Shaping a Minibinder for an IS30 Family Transposase

How does a small helical protein grip a surface where oily side chains lie among charged and polar ones? It must cover the nonpolar patches while leaving polar groups either a partner or access to water. This site on an IS30 family transposase from Enterococcus poses that problem to a 64-residue minibinder.

The target, possibly one domain of the protein: MENRPKEVNERKRFGDWEIDCILPSREGKKCIVTINERKSRFTFMALAKAQSASGIIPVIDTFMALHGDAVRSITCDRGKEFANSSFINCIEDTYQSKIYFAHAYTPQERGTNENTNGLIRAFLPKKKTFESKTQADMIFIANELNTRPKKIHGFTTCKEVYERECAALINSNSP

The starting binder: DDDEEDIIIEILIIVAEGYIEGDSLREILAKLEELEKNLSPENDRAKLIVERFIKILEQRAKKQ

Computed backbone of the complex, before any changes:
């Protein structure tokens, strides 16, 4: 019993995020950027103008202004929107954060709930682009995900876990 | 606190919609500066967030 809580804490620290792009089922310019905190499963969502560094960097700027205190690292796949100097310099130089490129089938990298993408797609148009979606739509969807009671949290919400971890982080950083 | 969360959502919408609609960084900054001016003294989280956005966008404007 005591080994399991310690083992979980050693494997799942707070402040490691995963970034991903959700593409529409038809070709379009806009994509949805999701940035998920690995311990709490808290999800930030925003619409990007394009699946490119220039389209995603404004999303990173927005995310970091809201959540930057809780960011130790960002993990992404090797998609062209992430594996470029503009995105890497944004994370490492502008925000002084660590970037990791995910490897397939790594257990630590698979802490994200696969059902999250399915739930997100339930709010999205089928066989259409995202051109009619707004940032308010993204805020709504993210809030629906973040306020859902989850078994992995003892039926508390990702938002509650995230807020608790943020509060603990502030207290532990006190000299 | 519920009122402060609504303010933070308004800040997010101003910034994120501005990028999508192609508003100039100066226009976005003007909206944020007006919002900052109208914050209540007890809205510490909202004040911190809006100041961070302003700093980030000013830095982006210098590098254009």
């Amino acid at each position: 019993m005591e080994n399991r809580p310690k083992e979980v804490n050693e494997r799942k620290r707070f402040g490691d995020w995963e970034i991903d792009c959700i593409l529409p089922s038809r070709e379009g310019k806009k994509c949805i950027v999701t940035i998920n905190e690995r311990k709490s499963r808290f999800t930030f969502m925003a619409l990007a103008k394009a699946q490119s560094a220039s389209g995603i960097i404004p999303v990173i700027d927005t995310f970091m202004a809201l959540h930057g205190d809780a960011v130790r690292s960002i993990t992404c796949d090797r998609g062209k929107e992430f594996a470029n100097s503009s995105f890497i310099n944004c994370i490492e130089d502008t925000y002084q954060s660590k970037i990791y490129f995910a490897h397939a089938y790594t257990p630590q990298e698979r802490g994200t709930n696969e059902n999250t993408n399915g739930l997100i797609r339930a709010f999205l148009p089928k066989k259409k682009t995202f051109e009619s979606k707004t940032q308010a739509d993204m805020i709504f969807i993210a809030n629906e995900l973040n306020t859902r009671p989850k078994k992995i949290h003892g039926f508390t919400t990702c938002k509650e876990v995230y807020e608790r971890e943020c509060a603990a982080l502030i207290n532990s950083n006190s000299p | 606190d519920d009122d402060e969360e609504d303010i933070i959502i308004e800040i997010l919408i101003i910034v994120a919609e501005g990028y999508i609609e192609g508003d100039s960084l100066r226009e976005i900054l003007a909206k944020l500066e007006e919002l900052e001016k109208n914050l209540s003294p007890e809205n510490d989280r909202a004040k911190l967030i809006v100041e961070r956005f302003i700093k980030i966008l000013e830095q982006r404007a210098k590098k254009q």

All structures and binding effects here are computed, and none is an experimental measurement. Each variant is made from, and compared with, the working design, meaning the best so far.

1. What happens if we change glutamate 5 to lysine, isoleucine 8 to alanine and arginine 60 to glutamine? In binder helix 1, Glu5 forms a salt bridge with target Lys159 and Ile8 grazes target Leu66. In helix 3, Arg60 pairs with target Asp61. Prediction: Affinity falls sharply, and no reliable binding arrangement emerges. Removing both salt bridges may be responsible, though the substitutions are not separated.

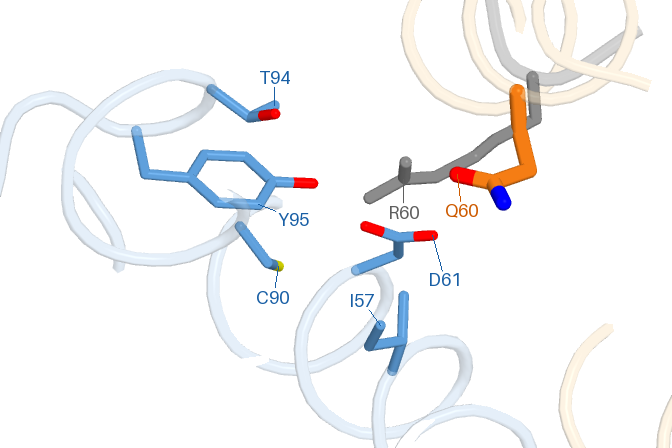
Arginine 60 to glutamine near target Ile57 and Asp61, with the old side chain gray, the new one orange and target residues blue. Throughout, dashed lines are the polar contacts of just the one model drawn; the text goes by what most predictions agree on, which may be fewer bonds.

2. What about isoleucine 20 to phenylalanine, where helix 1 rests against target Leu47? Prediction: The variant is a poorer predicted binder. The ring reaches target Lys30, Leu47, Ala48 and Lys49, so the contacts alone do not explain the decline.

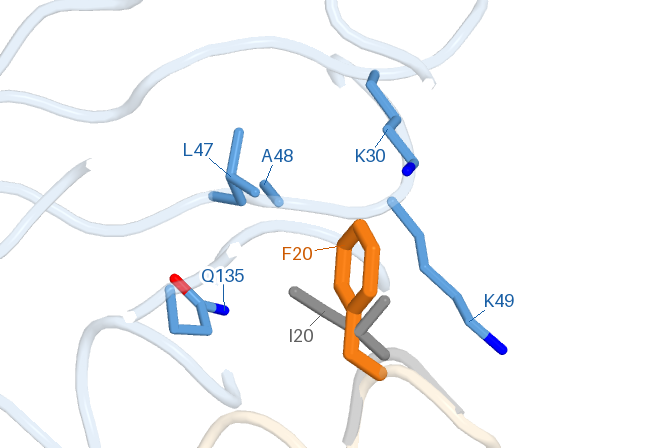
Isoleucine 20 to phenylalanine beside target Lys30, Leu47 and Lys49.

3. In helix 3, binder Phe53 covers target Thr62, Ala65 and Leu66. What follows from phenylalanine 53 to isoleucine? Prediction: Computed affinity falls. Ile53 keeps only Thr62, and the binder shifts, gaining contacts near its N terminus while its Leu12 and Ile13 leave target Ile139. A side chain branched close to the backbone may fit badly here.

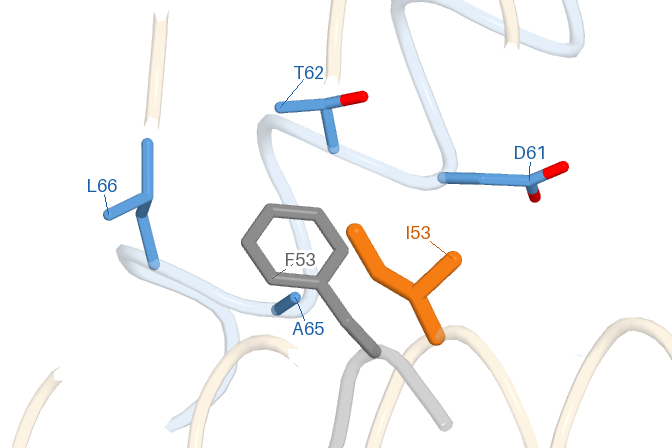
Phenylalanine 53 to isoleucine beside target Thr62, Ala65 and Leu66.

4. Does one carbon matter in isoleucine 56 to valine? This helix 3 residue touches target Asp61, Ala65 and Tyr95. Prediction: Expected affinity is about the same, and the working design stays. Val56 retains only Asp61, suggesting that the other contacts contribute little.

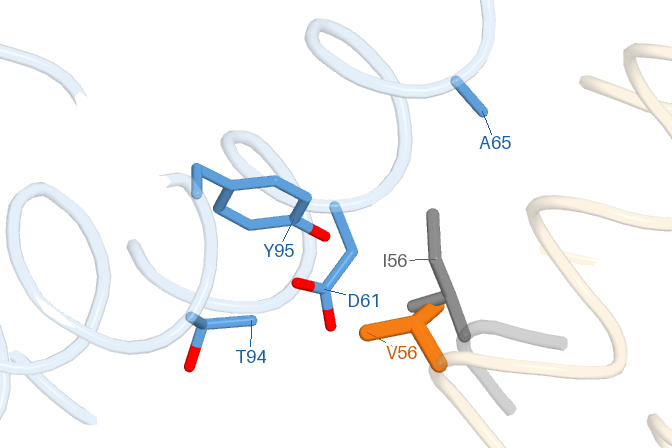
Isoleucine 56 to valine near target Asp61, Ala65 and Tyr95.

5. Suppose we combine glutamate 5 to aspartate, isoleucine 8 to alanine and, in a loop, glycine 22 to leucine? The first pairs with target Lys159, while the others brush target Leu66 and Lys49, respectively. Prediction: The set is predicted to destabilize the complex greatly. Binder Asp5 keeps the salt bridge but lies near target Glu163, and binder Leu22 finds no stable partner. Charge repulsion or lost loop flexibility could contribute.

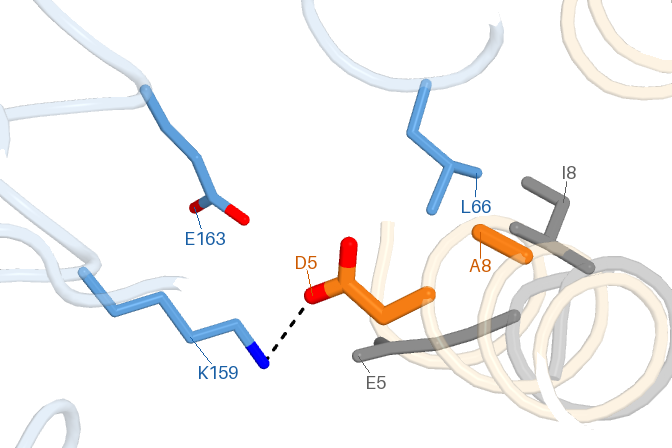
Glutamate 5 to aspartate and isoleucine 8 to alanine, with target Leu66, Lys159 and Glu163.

6. How does tyrosine 19 to serine fare, where the helix 1 ring lies against target Pro58? Prediction: This is a far poorer predicted binder. Serine only skims target Lys49 and Pro58, and the binder shifts, losing other helix 1 contacts. The ring probably steadies the helix by offering proline a broad face.

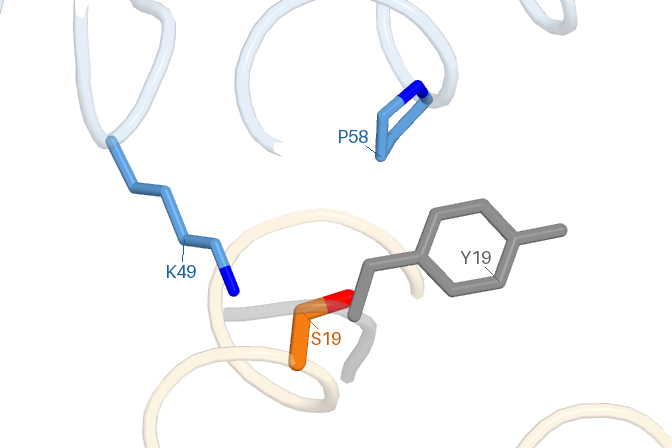
Tyrosine 19 to serine near target Lys49 and Pro58, with the old binder overlaid on the new pose.

7. What do isoleucine 13 to leucine, alanine 16 to leucine and lysine 63 to glutamine do together? In helix 1, Ile13 touches target Ile139 and Ala16 touches target Gln135, while Lys63 in helix 3 has no lasting contact. Prediction: Modelled affinity rises, and all three substitutions enter the working design. Leu13 meets target Gln135, Ala136 and Ile139. Leu16 reaches target Ala46, Thr62 and Gln135, with a backbone hydrogen bond to the last, and binder Tyr19 gains hydrogen bonds with target Lys49. Fuller nonpolar packing is a plausible cause, but no single substitution can take the credit.

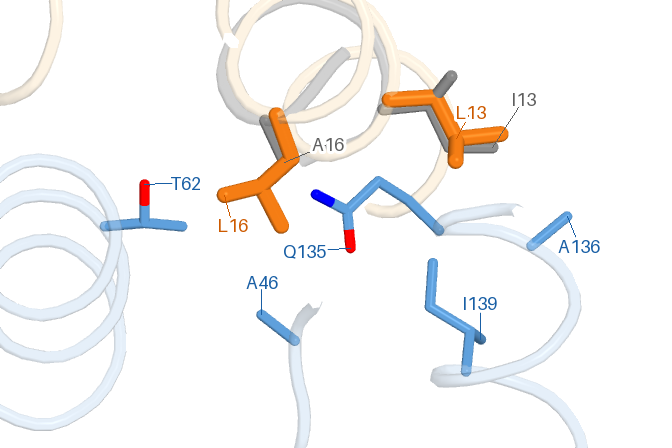
Alanine 16 to leucine and isoleucine 13 to leucine, with target Ala46, Thr62, Gln135 and Ile139.

8. What of glutamate 17 to arginine, tyrosine 19 to asparagine and arginine 52 to leucine? Binder Glu17 hydrogen-bonds to the target backbone at Gln135, as Tyr19 does at Lys49 and Gly55. In helix 3, Arg52 holds target Ala65 and Asp69. Prediction: Affinity is expected to fall steeply, with no dependable placement of the binder. Giving up a ring, a hydrogen bond acceptor and a salt bridge together probably removes too much support.

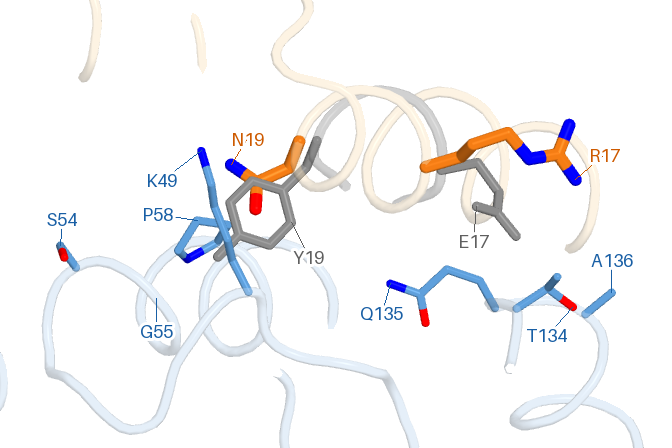
Tyrosine 19 to asparagine and glutamate 17 to arginine, with target Lys49, Pro58 and Gln135.

9. How does helix 1 respond to isoleucine 9 to valine, leucine 16 to tyrosine and glutamate 17 to aspartate? Ile9 grazes target Ile139, while Leu16 and Glu17 both engage target Gln135. Prediction: The result is a much poorer predicted binder. Tyr16 adds target Phe44, but Asp17 loses its hold and binder Tyr19 loses hydrogen bonds. Aspartate may be too short, or the new ring too bulky.

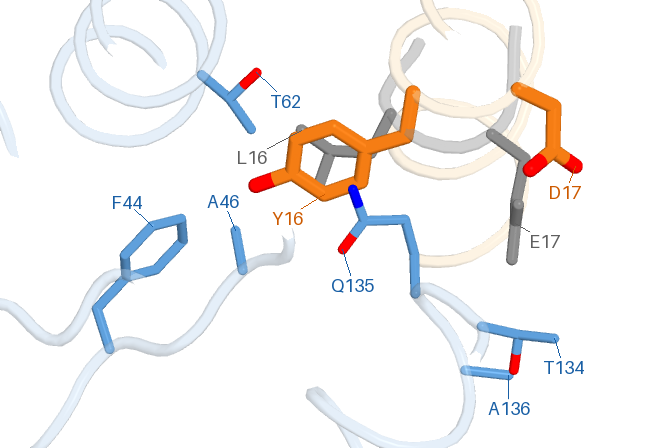
Leucine 16 to tyrosine and glutamate 17 to aspartate, with target Phe44, Ala46, Thr62 and Gln135.

10. And glutamate 17 to threonine, tyrosine 19 to glutamine and arginine 60 to histidine? Their target partners include Gln135, Pro58 and Asp61, respectively. Prediction: These substitutions are predicted to destabilize the complex severely, leaving the binder's position uncertain. All the replacements are polar, but they probably lack the reach, shape or charge of the originals.

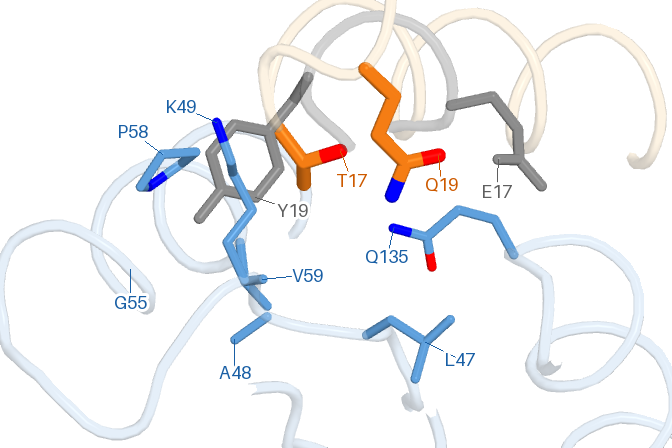
Tyrosine 19 to glutamine and glutamate 17 to threonine, with target Lys49, Pro58 and Gln135.

11. What comes of glycine 22 to tyrosine, arginine 52 to threonine and phenylalanine 53 to alanine? The loop glycine brushes target Lys49, Arg52 pairs with target Asp69, and Phe53 covers target Thr62 and Ala65. Prediction: Computed affinity falls. Tyr22 finds no lasting partner, Thr52 touches target Ala65 but forms no salt bridge, and Ala53 scarcely reaches the surface. A looser helix 3 is a likely explanation.

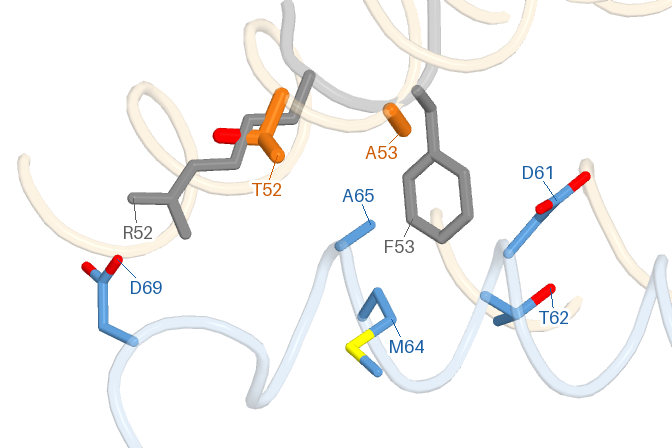
Arginine 52 to threonine and phenylalanine 53 to alanine, with target Thr62, Ala65 and Asp69.

12. What does tyrosine 19 to histidine do? The tyrosine now contacts target Ala48, Lys49, Gly55 and Pro58. Prediction: Modelled affinity holds roughly level, and tyrosine stays. Histidine keeps only Pro58. Set beside the serine variant, this suggests that a ring against proline matters more than tyrosine's hydrogen bonds.

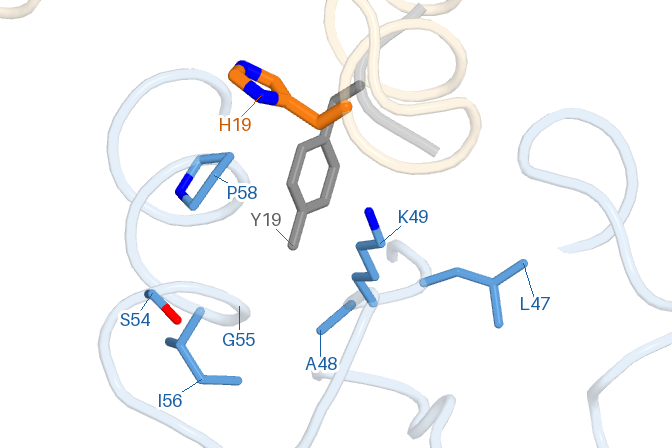
Tyrosine 19 to histidine beside target Lys49, Gly55 and Pro58.

13. What if we introduce a charge with isoleucine 20 to glutamate, where the binder leans on target Leu47 and Lys49? Prediction: The variant is a comparable predicted binder and is not kept. Glu20 hydrogen-bonds to target Gln135, while binder Leu16 and Glu17 lose their hydrogen bonds to that residue. Gain and loss appear to cancel.

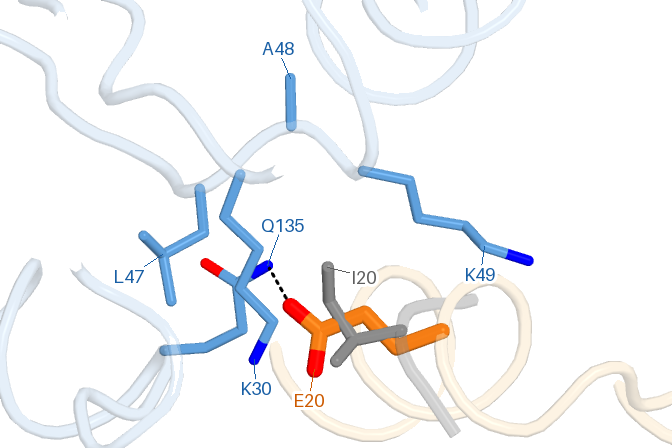
Isoleucine 20 to glutamate near target Leu47, Lys49 and Gln135.

14. Where does phenylalanine 53 to leucine lead, with the ring resting on target Thr62 and Ala65? Prediction: This is a better predicted binder, and it becomes the working design. Leu53 touches only Ala65, but binder Ile20, Ile49 and Arg60 gain target Lys30, Ala65 and Ile57, respectively, while Tyr19 releases target Lys49. Smaller than phenylalanine and branched farther out than isoleucine, leucine may let the helices settle more comfortably.

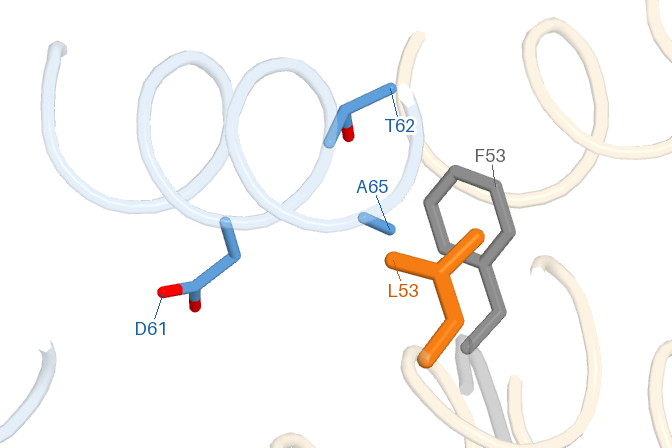
Phenylalanine 53 to leucine beside target Asp61, Thr62 and Ala65.

15. Binder Arg60 now lies against target Ile57 and forms a salt bridge with target Asp61. What is the effect of arginine 60 to methionine? Prediction: The substitution is predicted to destabilize the complex. Methionine makes only glancing contact with Asp61. Since it is long but neutral, the missing charge is the likely cause.

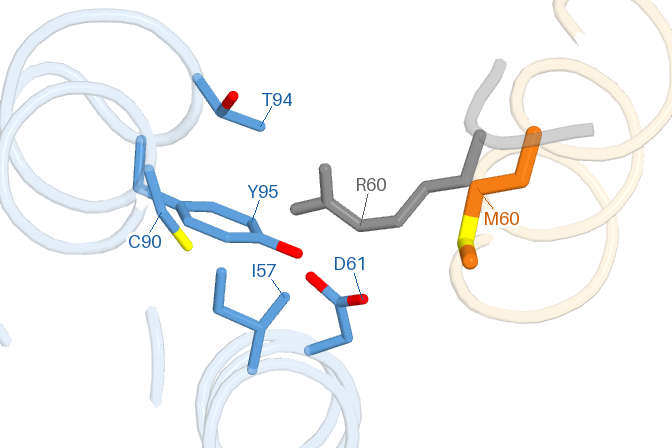
Arginine 60 to methionine near target Ile57 and Asp61.

16. How does isoleucine 20 to glutamate behave now that the isoleucine touches target Lys30 and Lys49? Prediction: Expected affinity hardly moves, so isoleucine remains. Glu20 again bonds to target Gln135 as binder Leu16 and Glu17 lose their bonds, apparently an even trade.

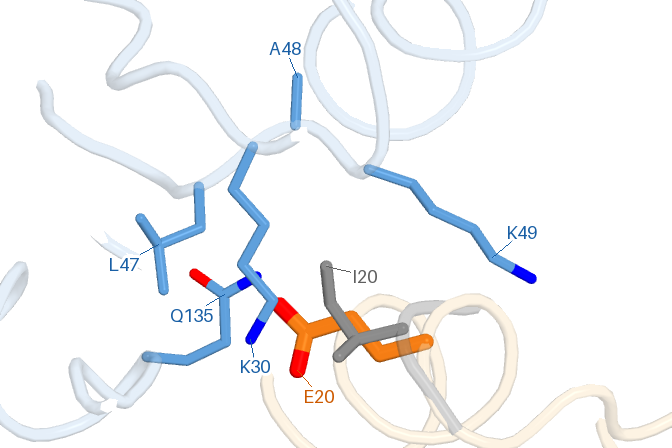
Isoleucine 20 to glutamate beside target Lys30, Lys49 and Gln135.

17. And isoleucine 56 to valine, when the isoleucine touches only target Asp61? Prediction: Computed affinity is essentially unchanged, and the working design stands. Valine keeps that contact, so the extra carbon seems dispensable.

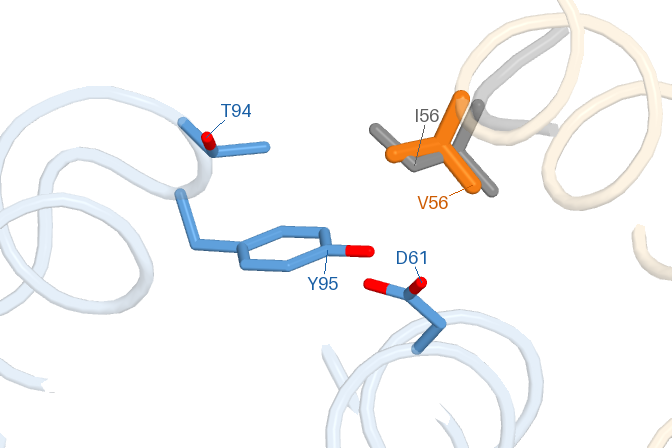
Isoleucine 56 to valine near target Asp61, Thr94 and Tyr95.

The best design overall is variant 14, a far better predicted binder than the start, with a confidently modelled interface. It carries isoleucine 13 to leucine, alanine 16 to leucine, phenylalanine 53 to leucine and lysine 63 to glutamine.

Its sequence: DDDEEDIIIEILLIVLEGYIEGDSLREILAKLEELEKNLSPENDRAKLIVERLIKILEQRAKQQ

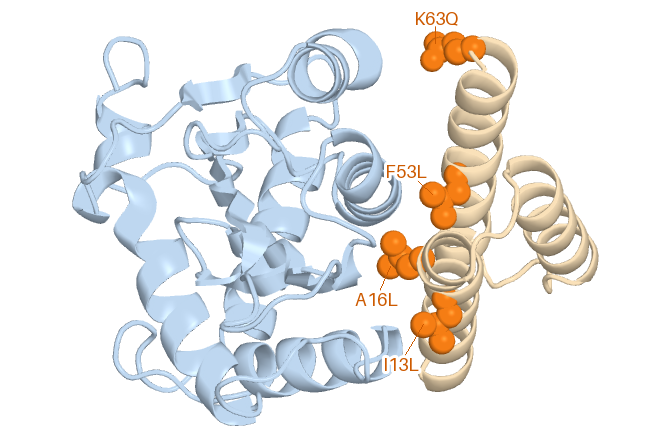
The final complex, with the target pale blue, the binder pale orange and side chains that differ from the start as orange spheres.

So what does this target want? On binder helix 1, the predictions favor leucines at 13 and 16, introduced together, against target Gln135, with Leu16 also reaching target Ala46, Val59 and Thr62. They favor keeping Glu17 for the target backbone at Gln135 and a ring at 19 for target Pro58. On helix 3, they favor leucine at 53 over target Ala65, with arginines at 52 and 60 paired to target Asp69 and Asp61. The case for Glu17 and Arg52 rests on contacts and combined substitutions.

Binder position 20 tolerates glutamate, and 56 tolerates valine. The predictions argue against serine at 19, phenylalanine at 20, isoleucine at 53, a neutral residue at 60, and removing several polar anchors at once.